Client: The target is the PRC barrel domain of ribosome maturation factor RimM from Parvibaculum lavamentivorans, and the binder is a nanobody.

Target: EEGWYYADLIGLRAVGLDGRDYGRIAGVENFGAGDLLEIAPAEGGQTVLMGFTDENVPEVDIAGGRVVIDPPAGT

Starting nanobody: EVQLVESGGGLVQPGGSLTLSCAASGSTSSLEILAWYRQAPGKKRELVAGITDGGNTNYMDSVKGRFTISRDNAKNSVYLQMNSLRAEDTAVYYCAAVLKGPLLQLYWGQGTLVTVSS

The two are predicted to dock like this:
């Protein structure tokens, strides 16, 4: 939208509003109910996904090499 | 944690059909999305089809009209009916599961080989 594509996100750091490092963006996928952002954790383990929405992803900083995320709250 | 076991792969002639099956075991009460990916030699793994627990589906363009994904929630299983197979469909097919939670977690099977060749 602002002149970047989903492919530009691959490899960028996913960083929470609190500074937590969630890992690296692995891609964007749609399984039938909207786009999901895929994040590969830095320490390995299971890839995690969240809705690729303005609420969950408040900032995309291509030049800074990061995507700011605000994951949905747990219980 | 979920374990996924694929079956149904094999050698088939162009124009033929195969049904892939994947059974999930473990903590399966949270299965939100079930999906099939494939990876051909020297290519990136790509989403072939996905199905949500609500029944919404998505297919890659090249398989629409030929492949059908379905799920059986009682058996925690997902199926891929592949019709009108072409040589370009040759790949290792992977079952994938996305579990519900604050962050969705993605799990993979070990893969089953499908070869479409004369």
């Amino acid at each position: 939208e602002e002149g970047w594509y989903y492919a530009d996100l691959i490899g960028l750091r996913a960083v929470g509003l609190d500074g937590r490092d969630y890992g690296r963006i692995a891609g964007v996928e749609n399984f039938g109910a909207g786009d999901l952002l895929e994040i590969a954790p830095a320490e390995g383990g299971q890839t995690v996904l969240m809705g690729f929405t303005d609420e969950n992803v408040p900032e995309v900083d291509i030049a800074g090499g990061r995507v700011v995320i605000d994951p949905p709250a747990g219980t | 944690e979920v374990q996924l076991v694929e079956s149904g792969g094999g050698l088939v002639q162009p124009g033929g059909s195969l049904t892939l099956s994947c059974a999930a075991s473990g903590s399966t009460s949270s299965l939100e999305i079930l999906a099939w990916y494939r990876q051909a030699p020297g290519k990136k793994r790509e989403l072939v089809a996905g199905i949500t627990d609500g029944g919404n589906t998505n297919y890659m363009d090249s398989v629409k009209g030929r492949f059908t994904i379905s799920r059986d929630n009682a058996k925690n299983s997902v199926y891929l009916q592949m019709n009108s197979l072409r040589a370009e469909d040759t790949a290792v097919y992977y079952c994938a599961a996305v579990l519900k939670g604050p962050l969705l977690q993605l799990y993979w099977g070990q893969g089953t080989l499908v070869t479409v060749s004369s």

How does the starting design sit?

Consultant: The structures and binding outcomes here are all computational predictions, not experimental measurements. Numbering is sequential along each chain, with no antibody scheme.

The binder's Ile33 and Ala35 in CDR1, framework Tyr37 and Leu47, and Asn58 in CDR2 surround target Phe31. Binder Asn58 also hydrogen-bonds to the backbone of target Asn30. CDR3 lies along the target, its Leu104 and Leu106 forming backbone hydrogen bonds with target Leu49 and Thr47, respectively.

Client: What does L104M do in CDR3?

Consultant: The modelled interaction gets much stronger. Methionine keeps leucine's contacts with target Leu36 and Leu49 and the backbone bond, and it also reaches target Met50. Its longer, unbranched side chain probably adapts better to this hydrophobic patch. This candidate becomes the incumbent, on which further changes are made.

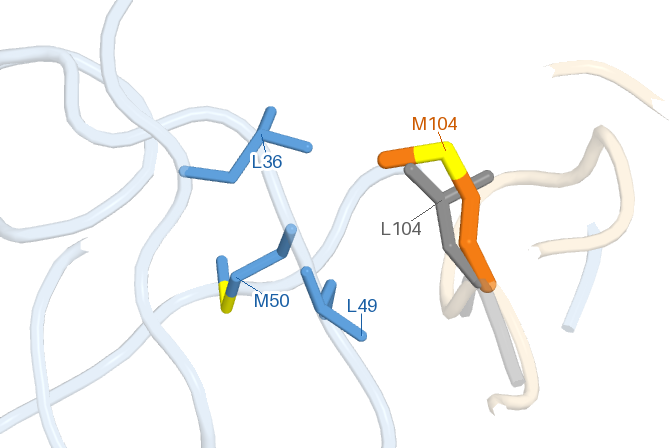
L104M beside target Leu36, Leu49 and Met50, with the old side chain gray, the new one orange and target residues blue. Here and below, any dashes link polar atoms that lie close in one sampled model; the discussion ignores those that don't recur across predictions.

Client: And P102H, in the same loop?

Consultant: It underperforms in silico. Proline rests against target Pro72, Gly74 and Thr75. Histidine hydrogen-bonds to the target backbone from Ala73 to Thr75 but leaves Pro72, while binder Leu106 loses contact with target Leu49. The new bonds may not repay the loss of proline's rigidity.

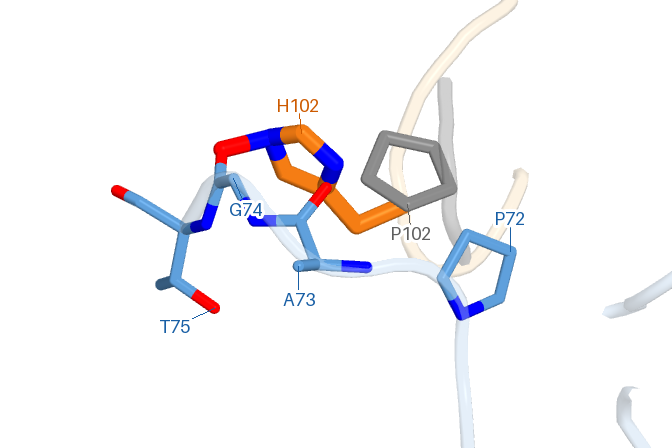
P102H with target Pro72, Ala73, Gly74 and Thr75.

Client: How about L106M, further along CDR3?

Consultant: It performs about the same in silico, so leucine stays. Methionine preserves the backbone bond to target Thr47 and contact with Leu49, but gives up the packing against Thr47 and a bond to target Gln46. Those losses appear tolerable.

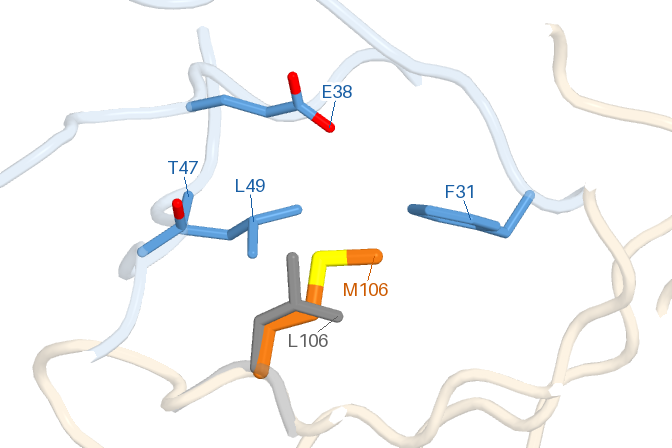
L106M among target Phe31, Glu38, Thr47 and Leu49.

Client: What happens with N56G in CDR2?

Consultant: The modelled interaction gets weaker. Asparagine lies against target Gly32, whereas glycine only grazes that loop. Binder Thr52 picks up contacts with target Gly32 and Ala33, apparently too little to offset the missing side chain or glycine's added flexibility.

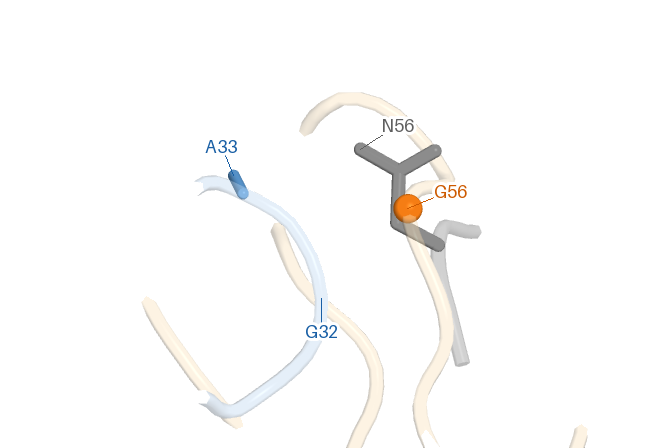
N56G near target Gly32 and Ala33.

Client: What about V98I, near the start of CDR3?

Consultant: It slightly outperforms the incumbent in silico and is carried forward with L104M. Valine touches target Leu49; isoleucine, one carbon larger, touches target Phe31 too. It plausibly fills a small space between the two hydrophobic regions.

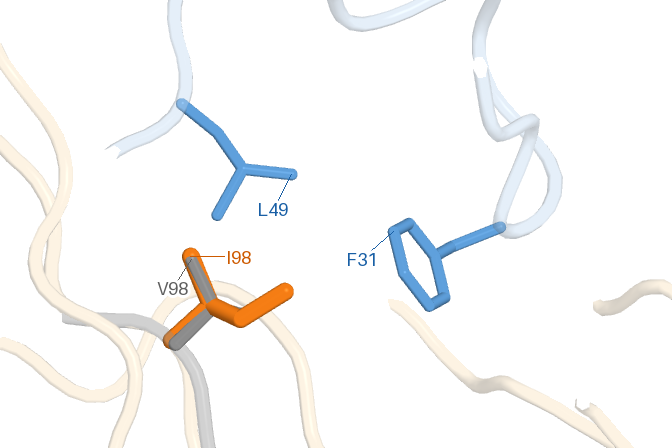
V98I with target Phe31 and Leu49.

Client: How does M104V fare?

Consultant: It underperforms by a wide margin in silico. Methionine lies against target Leu36, Leu49 and Met50, but the valine candidate cannot be placed reliably on the target, so its contacts are unknown. A short, beta-branched side chain may be unable to cover that patch.

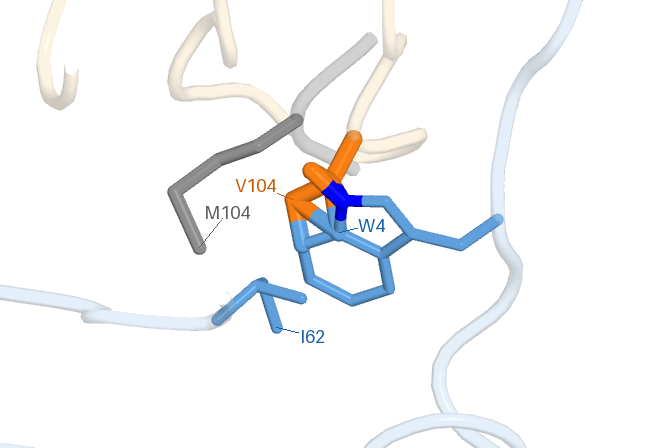
M104V, with the old binder laid onto the new pose and target Trp4 and Ile62 drawn.

Client: And M104L, restoring leucine now that Ile98 is present?

Consultant: The modelled interaction becomes much weaker. Leucine keeps the backbone bond and touches target Leu36 and Leu49, but misses Met50. Binder Pro102 also loses target Pro72 and Gly74, and binder Leu103 loses target Pro71. This suggests that position 104 helps seat the neighboring stretch of CDR3.

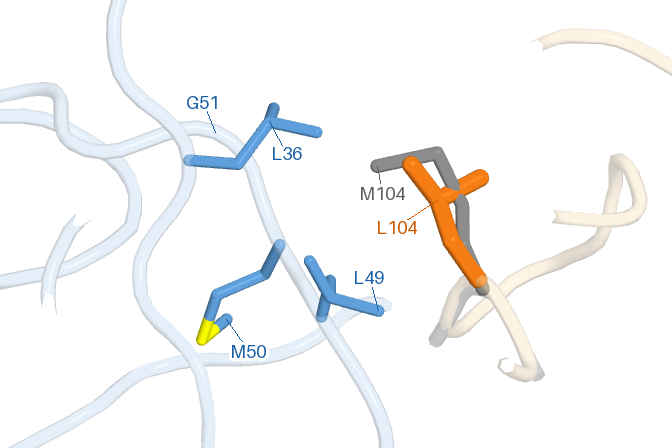
M104L beside target Leu36, Leu49, Met50 and Gly51.

Client: What does M104Q give?

Consultant: A weaker modelled interaction, so methionine remains. Glutamine retains the backbone bond and contact with target Leu49 but loses Leu36 and Met50. Since it is about as long as methionine, the patch seems to need nonpolar character as well as reach.

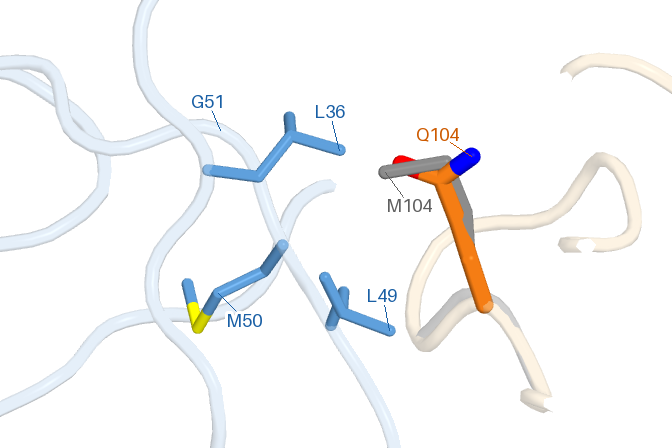
M104Q beside target Leu36, Leu49, Met50 and Gly51.

Client: What about Y107N, at the end of CDR3?

Consultant: This candidate underperforms in silico. Both side chains hydrogen-bond to target Gln46, but only tyrosine also rests against it. The broad ring probably supplies packing that a small amide cannot.

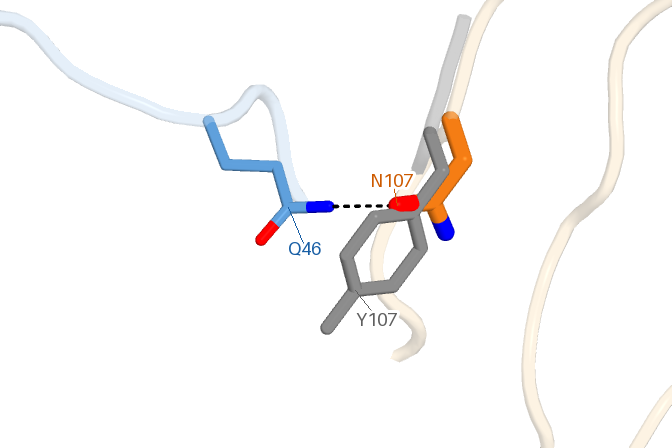
Y107N next to target Gln46.

Client: How does I98M compare?

Consultant: The modelled interaction gets weaker. Methionine touches target Phe31 and Leu49 just as isoleucine does, yet binder Tyr37 loses Phe31 and binder Leu47 loses target Glu29. The longer chain may disturb the way the framework meets the target.

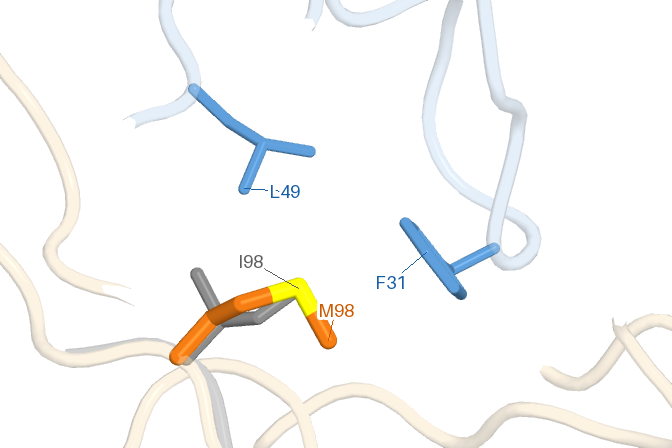
I98M with target Phe31 and Leu49.

Client: And P102Y?

Consultant: It underperforms the incumbent in silico. Here proline touches target Pro72, Ala73 and Gly74. Tyrosine reaches the target's Met50, Asn56, Pro71 and Pro72, hydrogen-bonding to that asparagine and the backbone of target Asp70, while binder Leu103 loses Pro71. As with histidine, new bonds bring no predicted gain, perhaps because proline shapes the loop.

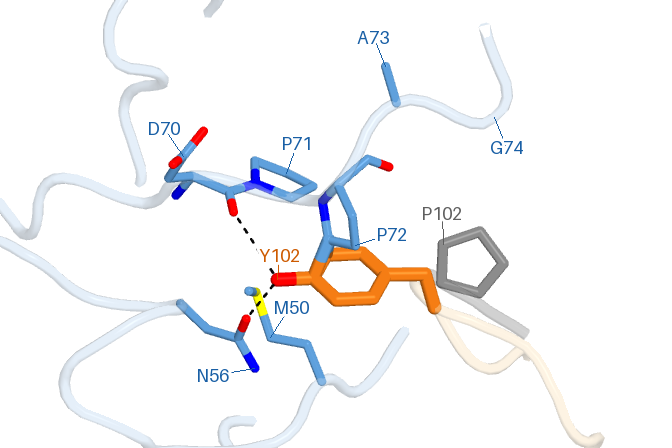
P102Y with target Met50, Asn56 and Asp70 through Gly74.

Client: What does N58I do in CDR2?

Consultant: It makes the modelled interaction much weaker. Isoleucine still touches target Phe31, but its side chain cannot make asparagine's hydrogen bond to the target's Asn30 backbone. Binder Ala35 and Tyr37 also lose Phe31, so that bond may hold the target loop where the ring can be enclosed.

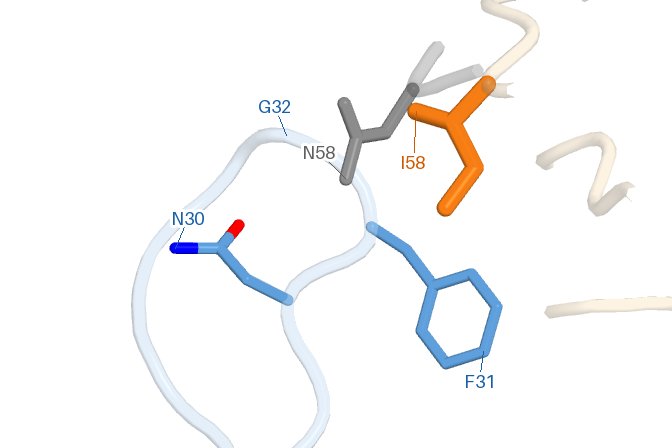
N58I beside target Asn30, Phe31 and Gly32.

Client: How does L106W turn out?

Consultant: It underperforms heavily in silico. Tryptophan touches target Phe31 and Leu49 and hydrogen-bonds to Thr47, but leucine's backbone-to-backbone pairing with Thr47 is gone. Binder Tyr37, Leu47 and Asn58 lose their packing against target Phe31, Glu29 and Asn30, respectively. The bulky ring probably crowds this region.

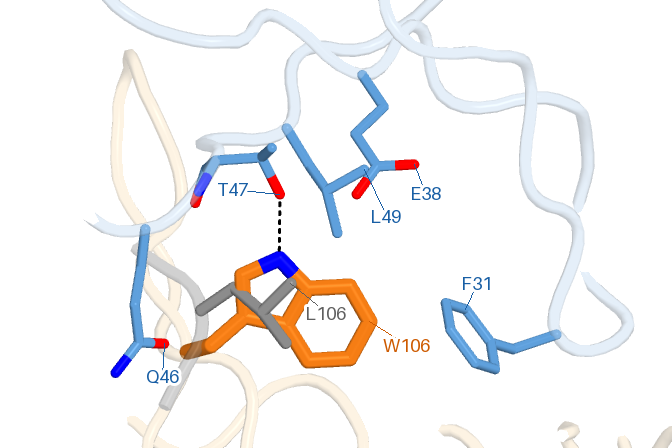
L106W among target Phe31, Glu38, Gln46, Thr47 and Leu49.

Client: And L106R?

Consultant: The modelled interaction is essentially unchanged, and the incumbent stays. Arginine forms salt bridges with target Glu29 and Glu38 and still touches Leu49. However, the backbone pairing with target Thr47 gives way to a different hydrogen bond, and binder Tyr107 stops resting on target Gln46. Gains and losses may cancel, especially given the cost of removing water from charged groups.

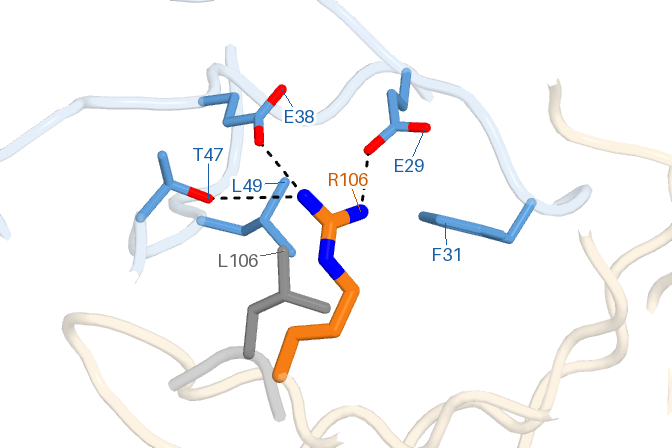
L106R among target Glu29, Phe31, Glu38, Thr47 and Leu49.

Client: What about Q105P in CDR3?

Consultant: The modelled interaction gets stronger, and this candidate becomes the incumbent. Glutamine and proline both touch target Gln46, so the contacts do not explain it. Proline may steady the backbone between binder Met104 and Leu106, which both pair with the target.

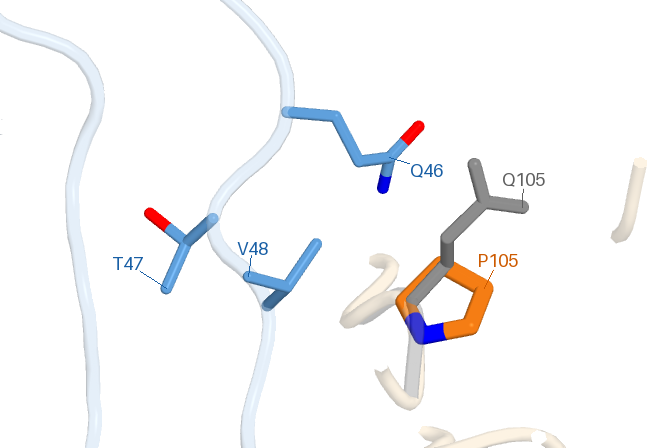
Q105P beside target Gln46, Thr47 and Val48.

Client: How does L106F fare on that design?

Consultant: It underperforms in silico. Phenylalanine reproduces leucine's bonds to target Gln46 and Thr47 and its contacts with Thr47 and Leu49, but binder Tyr37 loses target Phe31. Tryptophan causes that loss too, suggesting that aromatic bulk here unsettles the neighboring packing.

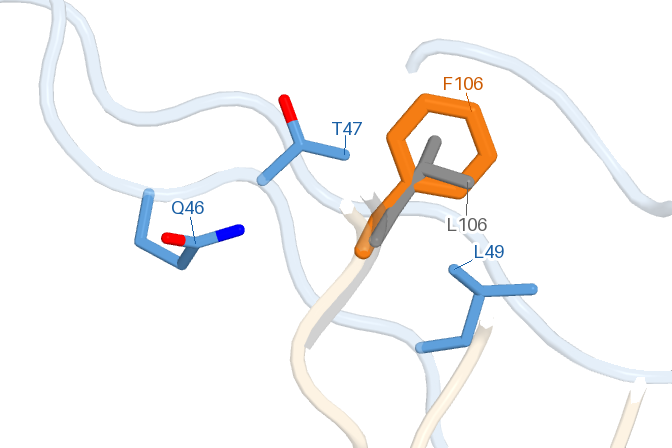
L106F with target Gln46, Thr47 and Leu49.

Client: What happens with L103Y, also in CDR3?

Consultant: The modelled interaction becomes weaker. Tyrosine keeps leucine's contacts with target Val48, Met50 and Pro71 and adds target Tyr22 and Thr75. The contacts offer no clear cause, though a rigid ring with a polar hydroxyl may suit this largely hydrophobic site less well.

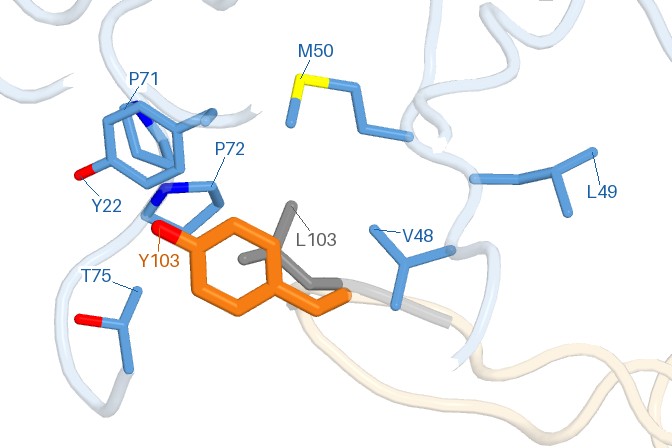
L103Y among target Tyr22, Val48, Met50, Pro71 and Thr75.

Client: And T52L in CDR2?

Consultant: It slightly underperforms in silico. Threonine only brushes target Phe31 and Ala33. Leucine settles against Phe31, but binder Asn56 loses target Gly32, so the added bulk may simply trade one contact for another.

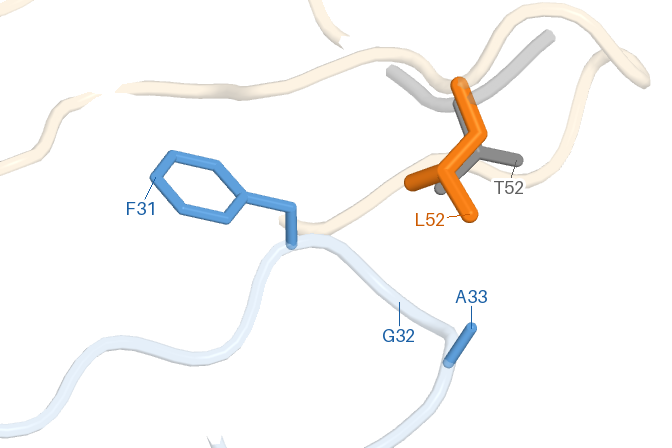
T52L near target Phe31, Gly32 and Ala33.

Client: Which design comes out best overall?

Consultant: The V98I/L104M/Q105P nanobody. Its modelled interaction is much stronger than the starting design's, although confidence in the predicted interface is moderate.

Final nanobody: EVQLVESGGGLVQPGGSLTLSCAASGSTSSLEILAWYRQAPGKKRELVAGITDGGNTNYMDSVKGRFTISRDNAKNSVYLQMNSLRAEDTAVYYCAAILKGPLMPLYWGQGTLVTVSS

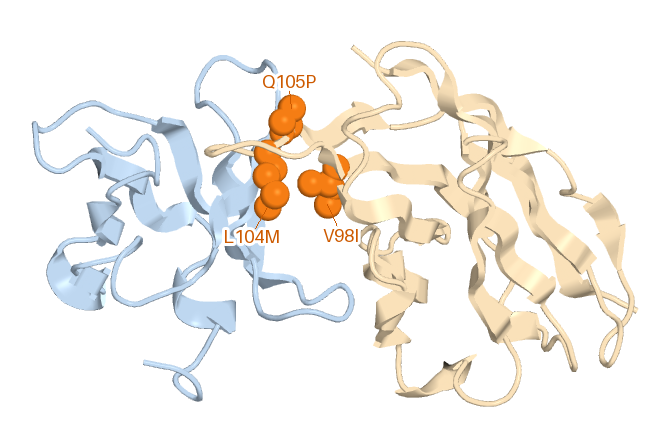
The whole final complex, with the target pale blue, the binder pale orange and the side chains changed by V98I/L104M/Q105P as orange spheres.

Client: So what does this target want from a binder?

Consultant: The predictions favor a close fit around target Phe31, supplied by binder Ile33, Ala35, Tyr37, Leu47 and Ile98. At binder position 98, isoleucine does better than either shorter valine or longer methionine. In CDR2, they favor Asn58 bonding to the target backbone and Asn56 lying against target Gly32.

Along CDR3, they favor backbone pairing with target Thr47 and Leu49, and above all a long, flexible, nonpolar methionine at 104. Around it, the preferred binder residues are prolines at 102 and 105, leucine at 103 and tyrosine at 107. Position 106 accepts leucine, methionine or arginine about equally.

They argue against shorter branched or polar side chains at 104, aromatic rings at 102, 103 and 106, and trimming the side chains at 56 or 107. Replacing Asn58 with hydrophobic isoleucine is especially costly. An added contact alone is a poor guide to predicted binding, so check what each change costs its neighbors, particularly those around target Phe31.